Scientist: The target is a PqqD family protein from a Deltaproteobacteria bacterium, possibly one domain of it: MRDPPERRNPVKQECERFSPDTIVQATPGKTFSAVEDEVVILDLEKGTYFALDEVGRFVWERLQAPKGVEELEAAILETYEVEPDVCRNDLLELLADLDRQGLIEIVE

The starting binder is a nanobody, numbered sequentially along its chain: QVQLQESGGGLVQPGGSLRLSCAASGTDLSKNSNGWYRQAPGKERELVASITSYNIKLYAESVEGRFTISRDNVKNTLYLQMNSLKPEDTAMYYCRDEDYGSWGQGTQVTVSS

A model of the two together, with the target as the first chain:
Amino acid sequence: MRDPPERRNPVKQECERFSPDTIVQATPGKTFSAVEDEVVILDLEKGTYFALDEVGRFVWERLQAPKGVEELEAAILETYEVEPDVCRNDLLELLADLDRQGLIEIVE
Amino acid sequence: QVQLQESGGGLVQPGGSLRLSCAASGTDLSKNSNGWYRQAPGKERELVASITSYNIKLYAESVEGRFTISRDNVKNTLYLQMNSLKPEDTAMYYCRDEDYGSWGQGTQVTVSS
């Protein structure tokens, strides 16, 4: 019998890949379509698809070209009512999730 | 300790709808990734849909836009809305807290004419 599991997805470690100066972009070649206030992104190789909510779509659409993390944060703060510290943390975690799913990449 | 309890399964005719619920305790679903899996007799358990803490939703292509995963953070409950059900959707459905690796006991969905 396994011990009760600890949390397996430590958010802080994954966020370390992203600094304010990090440049990211959407992984090239993904097929996607807007549906209402969301975006749907197809992964034909895995036989799955992703749906991102309004904020995720906002970020996804801007990442169709390389963007800095600080630049994305500023765009979110300008568009939505959110505290800057909350915005920074939520953005970094969203980017970490997108990266884990192969939807974005860091540009060197 | 994480506990997950599914409900809402049952017998339904093809084309029908069901809404599955997964009530959680010992974890805050809003801070985790969570998913619905299904297992038909003689088959391996497969992912149906998942949702991250930042609302990235992932679906198996086999559900063809017929299912919607959602989460109610006030009730700490994960949902799966299943529309246009087909006989091939017949399976035991399980919820999972992906961050803890915990499973519910499952709820049976049977689609039969």

Where do they meet?

Colleague: The nanobody's CDR2 and adjoining framework pair with the target strand G47 to L52. CDR2 also meets a target helix bearing the acidic D90, E93 and D97 and the hydrophobic L94 and L98, while CDR3 lies against the target loop P5 to N9. All structures and outcomes here are computed predictions, with no measurements behind them.

Scientist: The first candidate has I56V and D99S. In CDR2, I56 packs against target L52, L94, D97 and L98; in CDR3, D99 only grazes the loop. How does it compare with its parent, the best design so far?

Colleague: It performs about the same in silico, so the parent stays. V56 packs only against target L52, and S99 still grazes the loop. Some lost packing seems tolerable.

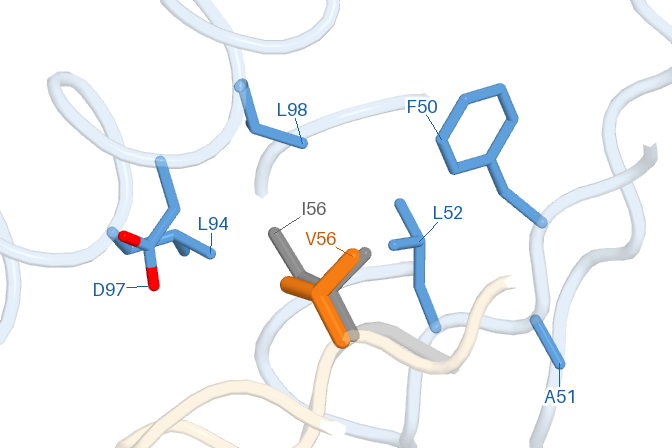
I56V near target L52, L94, D97 and L98, with the old side chain gray, the new one orange and target residues blue. In every panel, a dashed line is a polar contact in that particular model; the text goes by what most predictions agree on, which may be fewer bonds.

Scientist: What about L58A? That CDR2 leucine rests on target T48 and F50.

Colleague: It is expected to make little difference, and is not kept. Alanine still reaches F50, and binder Q1 gains a hydrogen bond to target R2. Leucine's full bulk appears unnecessary.

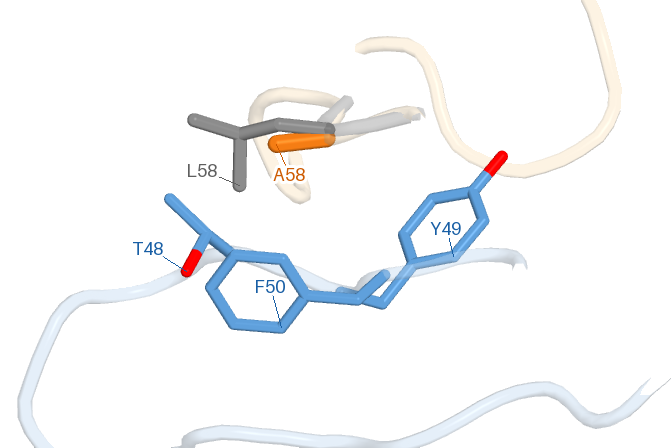
L58A beside target T48, Y49 and F50.

Scientist: Binder Y59 packs against target Y49, and their backbones share a hydrogen bond. What does Y59S do?

Colleague: That candidate is less likely to bind, by the model, and has no reliable pose. Serine could still make the backbone bond, so the missing ring is the probable cause.

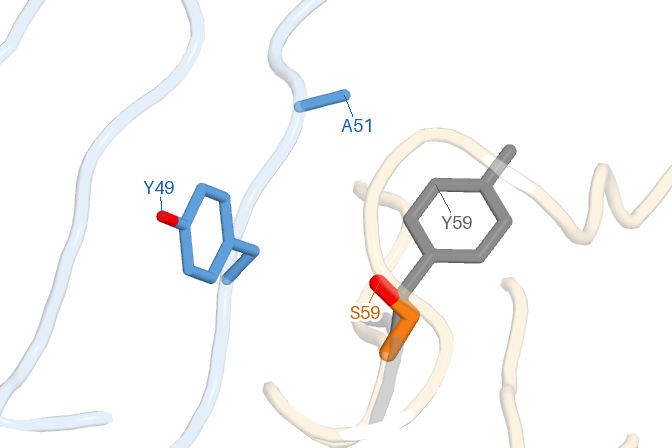
Y59S with target Y49 and A51.

Scientist: Next come Y54K, I56F and D99Q together. Binder Y54 lies on target D90 and E93, hydrogen bonding to E93; I56 sits among the target's leucines, and D99 skims the loop.

Colleague: They are expected to hurt badly, and the model cannot place the nanobody with confidence. Phenylalanine might crowd the leucines, but no single mutation can be blamed.

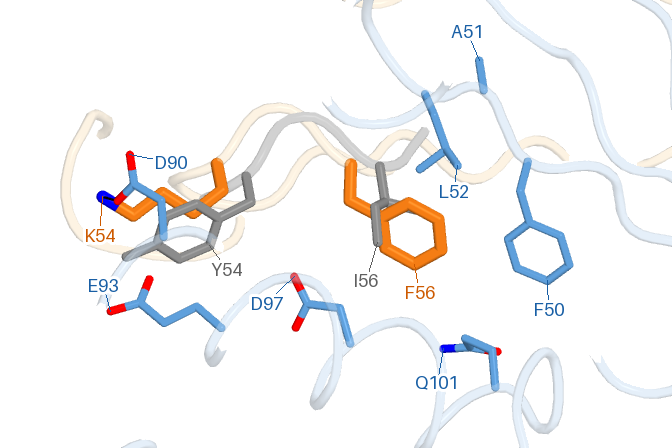
I56F and Y54K near target L52, D90, E93 and D97.

Scientist: And L58F, D99N and Y100G? Binder L58 covers target T48 and F50, D99 hardly engages, and Y100 in CDR3 packs along target P5, E6 and R7.

Colleague: This candidate underperforms by a wide margin in silico, again without a dependable pose. Glycine removes a ring and may loosen CDR3, while phenylalanine adds bulk at the strand. Either could contribute.

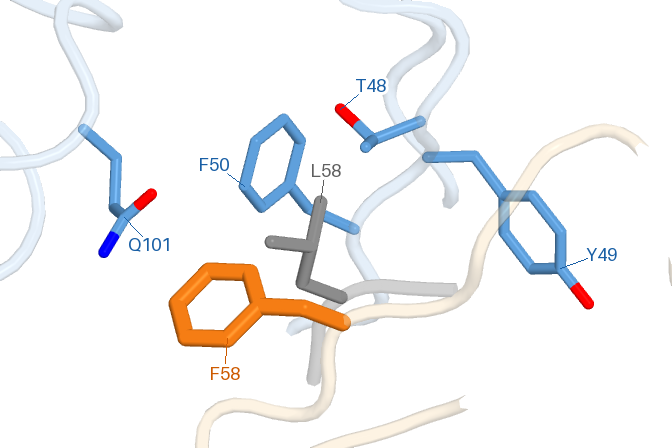
L58F beside target T48, Y49 and F50.

Scientist: Take T52S, N55D and E98R. Binder T52 packs against and hydrogen bonds to target D97. N55 brushes target A51 and D53, and binder E98 brushes target R8.

Colleague: The set is expected to reduce affinity sharply, so the starting design remains the parent. The pose is too uncertain to explain why, though both new charges could face like charges on the target.

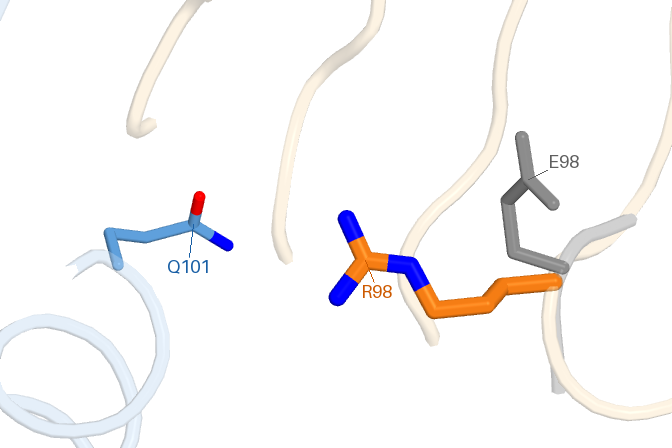
E98R, with the variant laid onto the parent's pose and target Q101 drawn.

Scientist: What of S53R with L58E? In CDR2, S53 scarcely reaches target D97, and L58 lies on target T48 and F50.

Colleague: The candidate is far more likely to bind, by the model, and becomes the parent. R53 forms a salt bridge with target E93. E58 keeps the packing, adding a salt bridge to target K46 and a hydrogen bond to T48. Binder N32 and Y54 also gain hydrogen bonds, to target R7 and D90 respectively. Matching charges plausibly explains the gain, though the two mutations share the credit.

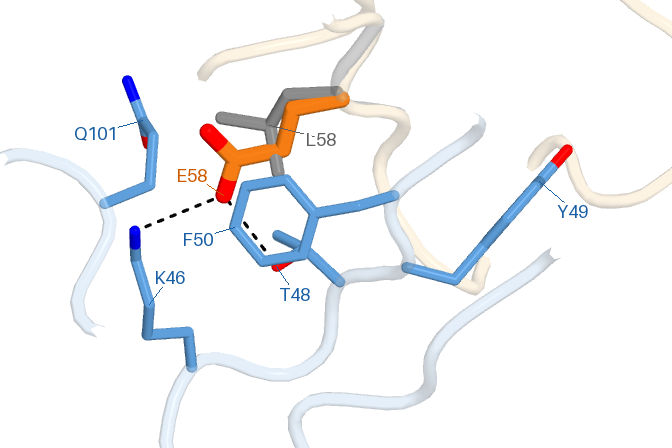
L58E with target K46, T48 and F50.

Scientist: Then R53I, E58L and Y100F? They replace those two salt-bridging residues and the tyrosine lying along the target loop.

Colleague: Together they are expected to hurt, and are dropped. I53 finds no lasting contact, L58 only packs, and F100 just grazes target R8. Binder Y54 loses its bond to target D90, and binder E64 its packing on target Y49. The lost charge pairs are a likely cause, but are not isolated.

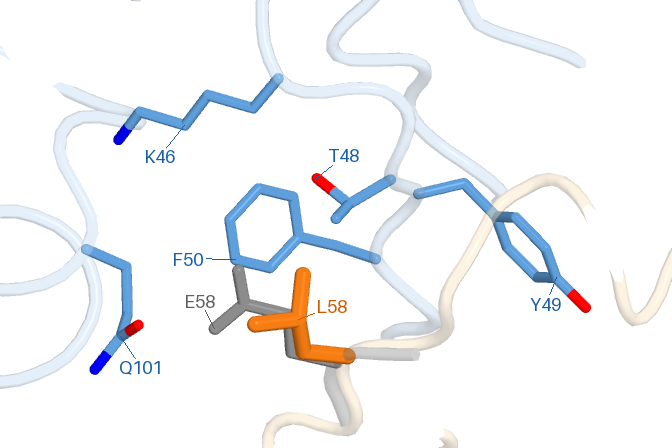
E58L near target K46, T48 and F50.

Scientist: How does Y59S fare in this parent, where the tyrosine still packs and pairs with target Y49?

Colleague: It underperforms the parent in silico. This time the backbone hydrogen bond is visibly retained and the packing is lost, which suggests that the ring itself matters.

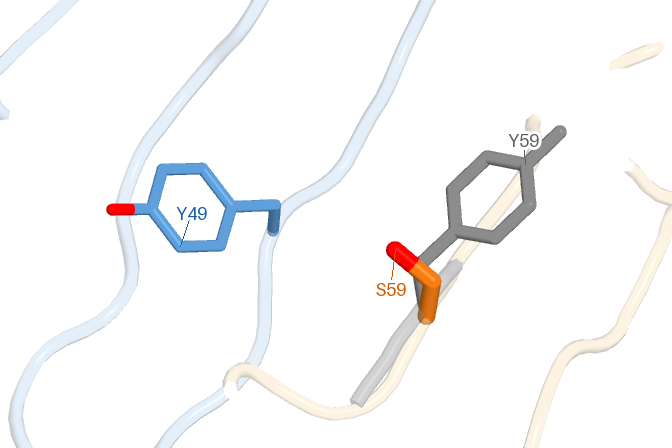
Y59S opposite target Y49.

Scientist: Binder Y100 lies along target P5, E6 and R7. What happens with Y100R alone?

Colleague: Predicted affinity is about unchanged, and the parent stays. The arginine makes no steady contact, and binder D99 loses a salt bridge to target R7 and a backbone bond to R8. These loop contacts apparently contribute little here.

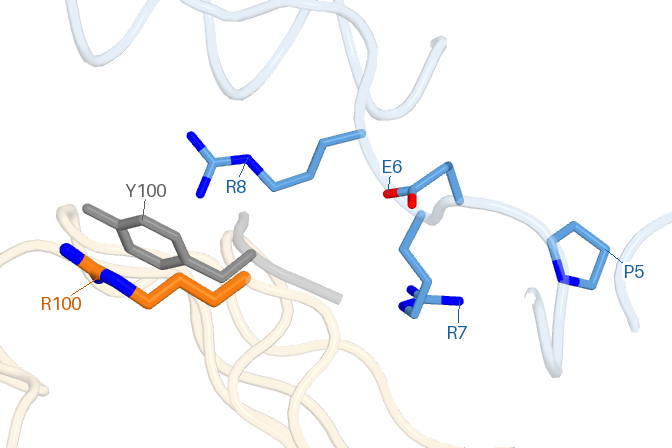
Y100R beside target P5, E6, R7 and R8.

Scientist: Consider R53S, Y54R and E58K. Binder R53 pairs with target E93, Y54 packs on and hydrogen bonds to D90 and E93, and E58 engages target K46, T48 and F50.

Colleague: The combination is expected to enhance affinity, and all three carry forward. R54 packs along target D90, E93, L94 and D97, with a salt bridge to D90 and a backbone hydrogen bond to D97. S53 makes only glancing contact, and K58 just packs on T48 and F50. Arginine at 54 may suit the acidic helix well enough to outweigh the two lost salt bridges.

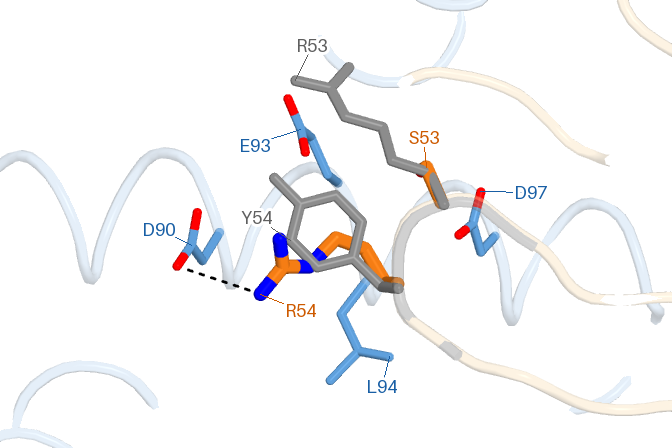
Y54R and R53S facing target D90, E93, L94 and D97.

Scientist: Now K57L, K58G and G101W. Binder K57 shares a backbone bond with target A51, K58 rests on target T48 and F50, and G101 in CDR3 grazes target R8.

Colleague: By the model, this candidate is much less likely to bind. L57 keeps the bond and packs on A51, and W101 packs on R8, but G58 nearly loses touch with the strand. Since alanine was tolerated at 58 earlier, glycine's flexibility may be unsettling the pairing. The bulky tryptophan could also be responsible.

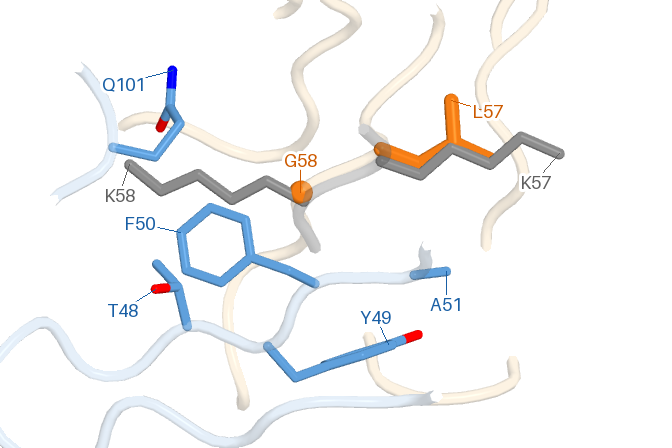
K57L and K58G along target T48, F50 and A51.

Scientist: In CDR1, N32 hydrogen bonds to target R7. What about N32I?

Colleague: It is expected neither to help nor to hurt, and is not adopted. Isoleucine holds no stable contact, so that bond looks dispensable.

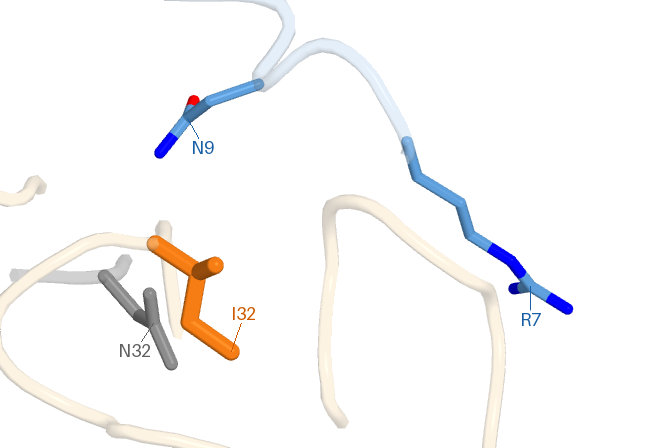
N32I near target R7 and N9.

Scientist: And K57S, at the residue whose backbone pairs with target A51?

Colleague: The candidate matches the parent in silico without displacing it. Serine makes the same bond, as one would expect of a contact that uses only the main chain.

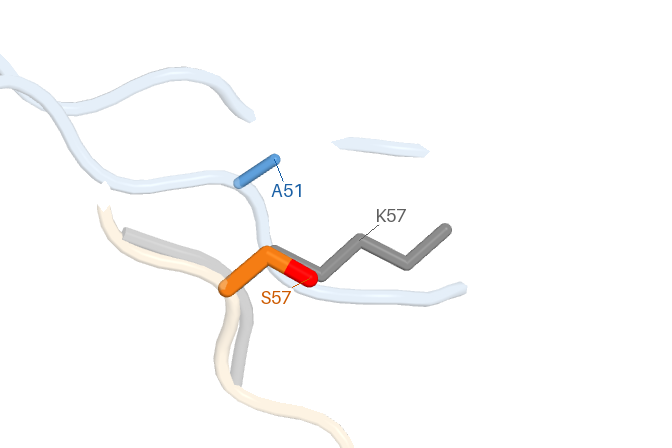
K57S opposite target A51.

Scientist: The parent's S53 only brushes target E93 and D97. What does S53R do now?

Colleague: It is expected to help, giving a new parent. R53 packs on target V11 and E93 and forms a salt bridge with D97, while binder E98 gains a backbone hydrogen bond to target N9. This mutation stands alone, so arginine earns the credit, probably because the helix has enough acidic groups for both R53 and R54.

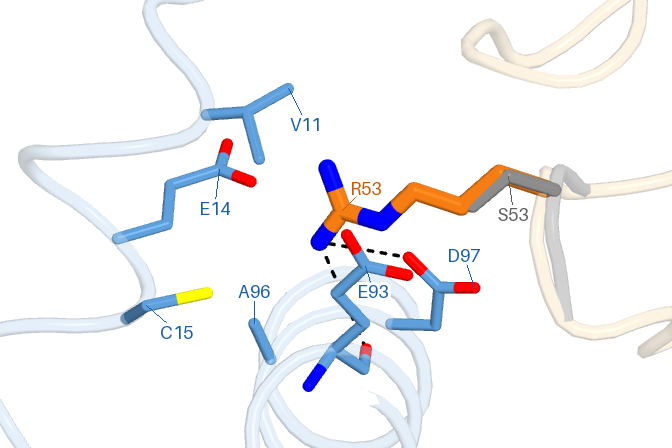
S53R among target V11, E93, A96 and D97.

Scientist: Binder R54 lies along the helix, forming salt bridges with target D90 and E93 and a backbone bond with D97. What about R54F?

Colleague: That is expected to reduce affinity, so R54 stays. Phenylalanine still packs on D90, E93 and L94, but cannot pair with their acidic groups. Binder R53 also shifts its salt bridge from D97 to E93 and leaves target V11. Packing alone seems a poor substitute for charge here.

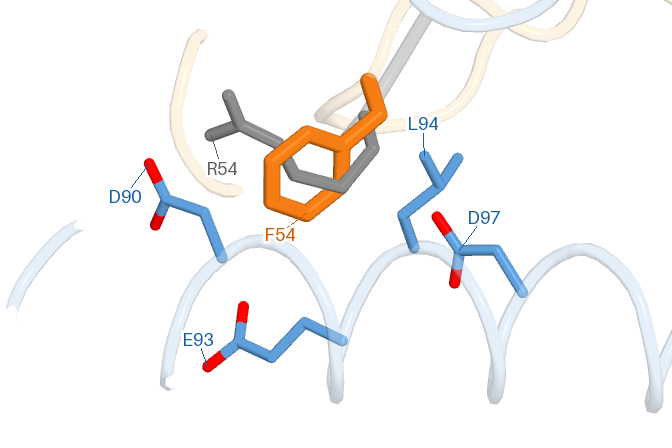
R54F against target D90, E93, L94 and D97.

Scientist: What about I56V by itself, where isoleucine contacts target L52, L94, D97 and L98?

Colleague: Binding is about as likely as before, by the model, and I56 is retained. Valine keeps all those contacts except L94. Among other shifts, binder R53 trades target D97 for E93, and K58 gains a hydrogen bond to target Q101. Either branched side chain seems adequate.

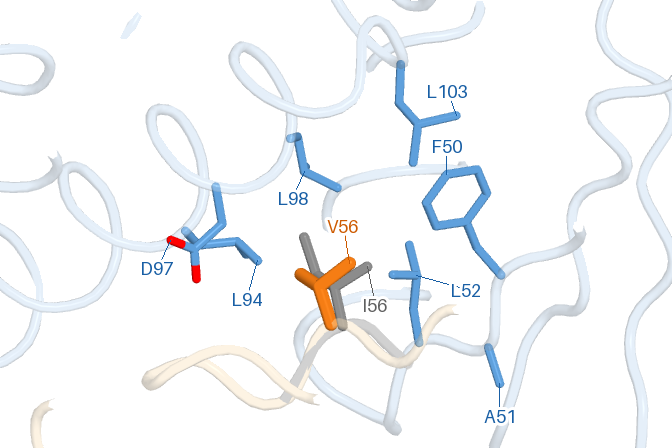
I56V near target L52, L94, D97 and L98.

Scientist: And K57L with K58H? Binder K57 pairs with the backbone of target A51, and K58 packs on target T48 and F50.

Colleague: They come out level with the parent in silico and are not kept. L57 adds packing on A51, and H58 a hydrogen bond to T48, while binder G65 loses its bond to target Y49. With L57 tolerated here, the earlier large drop more probably involves G58 or W101.

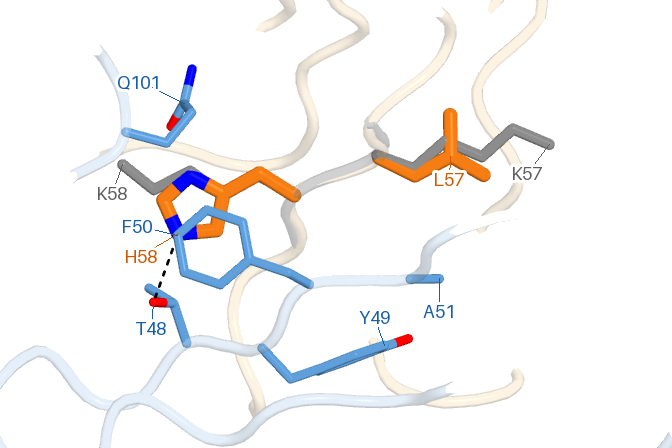
K58H and K57L along target T48, F50 and A51.

Scientist: Which design is best overall?

Colleague: The one carrying S53R, Y54R and L58K relative to the start. It is far more likely to bind, by the model, and its predicted interface is confident.

Its sequence is: QVQLQESGGGLVQPGGSLRLSCAASGTDLSKNSNGWYRQAPGKERELVASITRRNIKKYAESVEGRFTISRDNVKNTLYLQMNSLKPEDTAMYYCRDEDYGSWGQGTQVTVSS

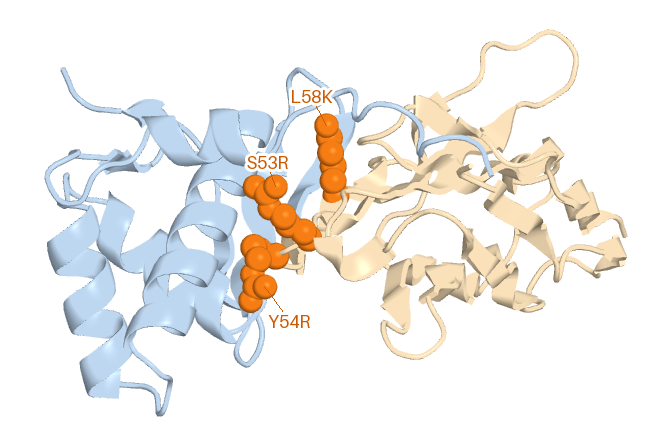
The final complex, with the target pale blue, the binder pale orange and side chains that differ from the start as orange spheres.

Scientist: So what does this target want from a binder?

Colleague: The predictions favor arginines at binder positions 53 and 54, facing target D90, E93 and D97, and tyrosine at 59 against target Y49. Binder 57, 59 and 61 pair through their backbones with target A51, Y49 and G47. Isoleucine or valine suits 56, among the target's leucines. Position 57 accepts varied side chains, as does 58, where most of those modelled pack on target T48 and F50. The loop contacts of binder N32 and Y100 appear less important.

The predictions argue against serine at 59, and against giving up the positive charge at 53 or 54 once both are present. Glycine at 58 or 100, phenylalanine at 56 or 58, tryptophan at 101 and the T52S, N55D and E98R set also warrant caution, though each of those mutations fares poorly only in combination, with its own effect unresolved.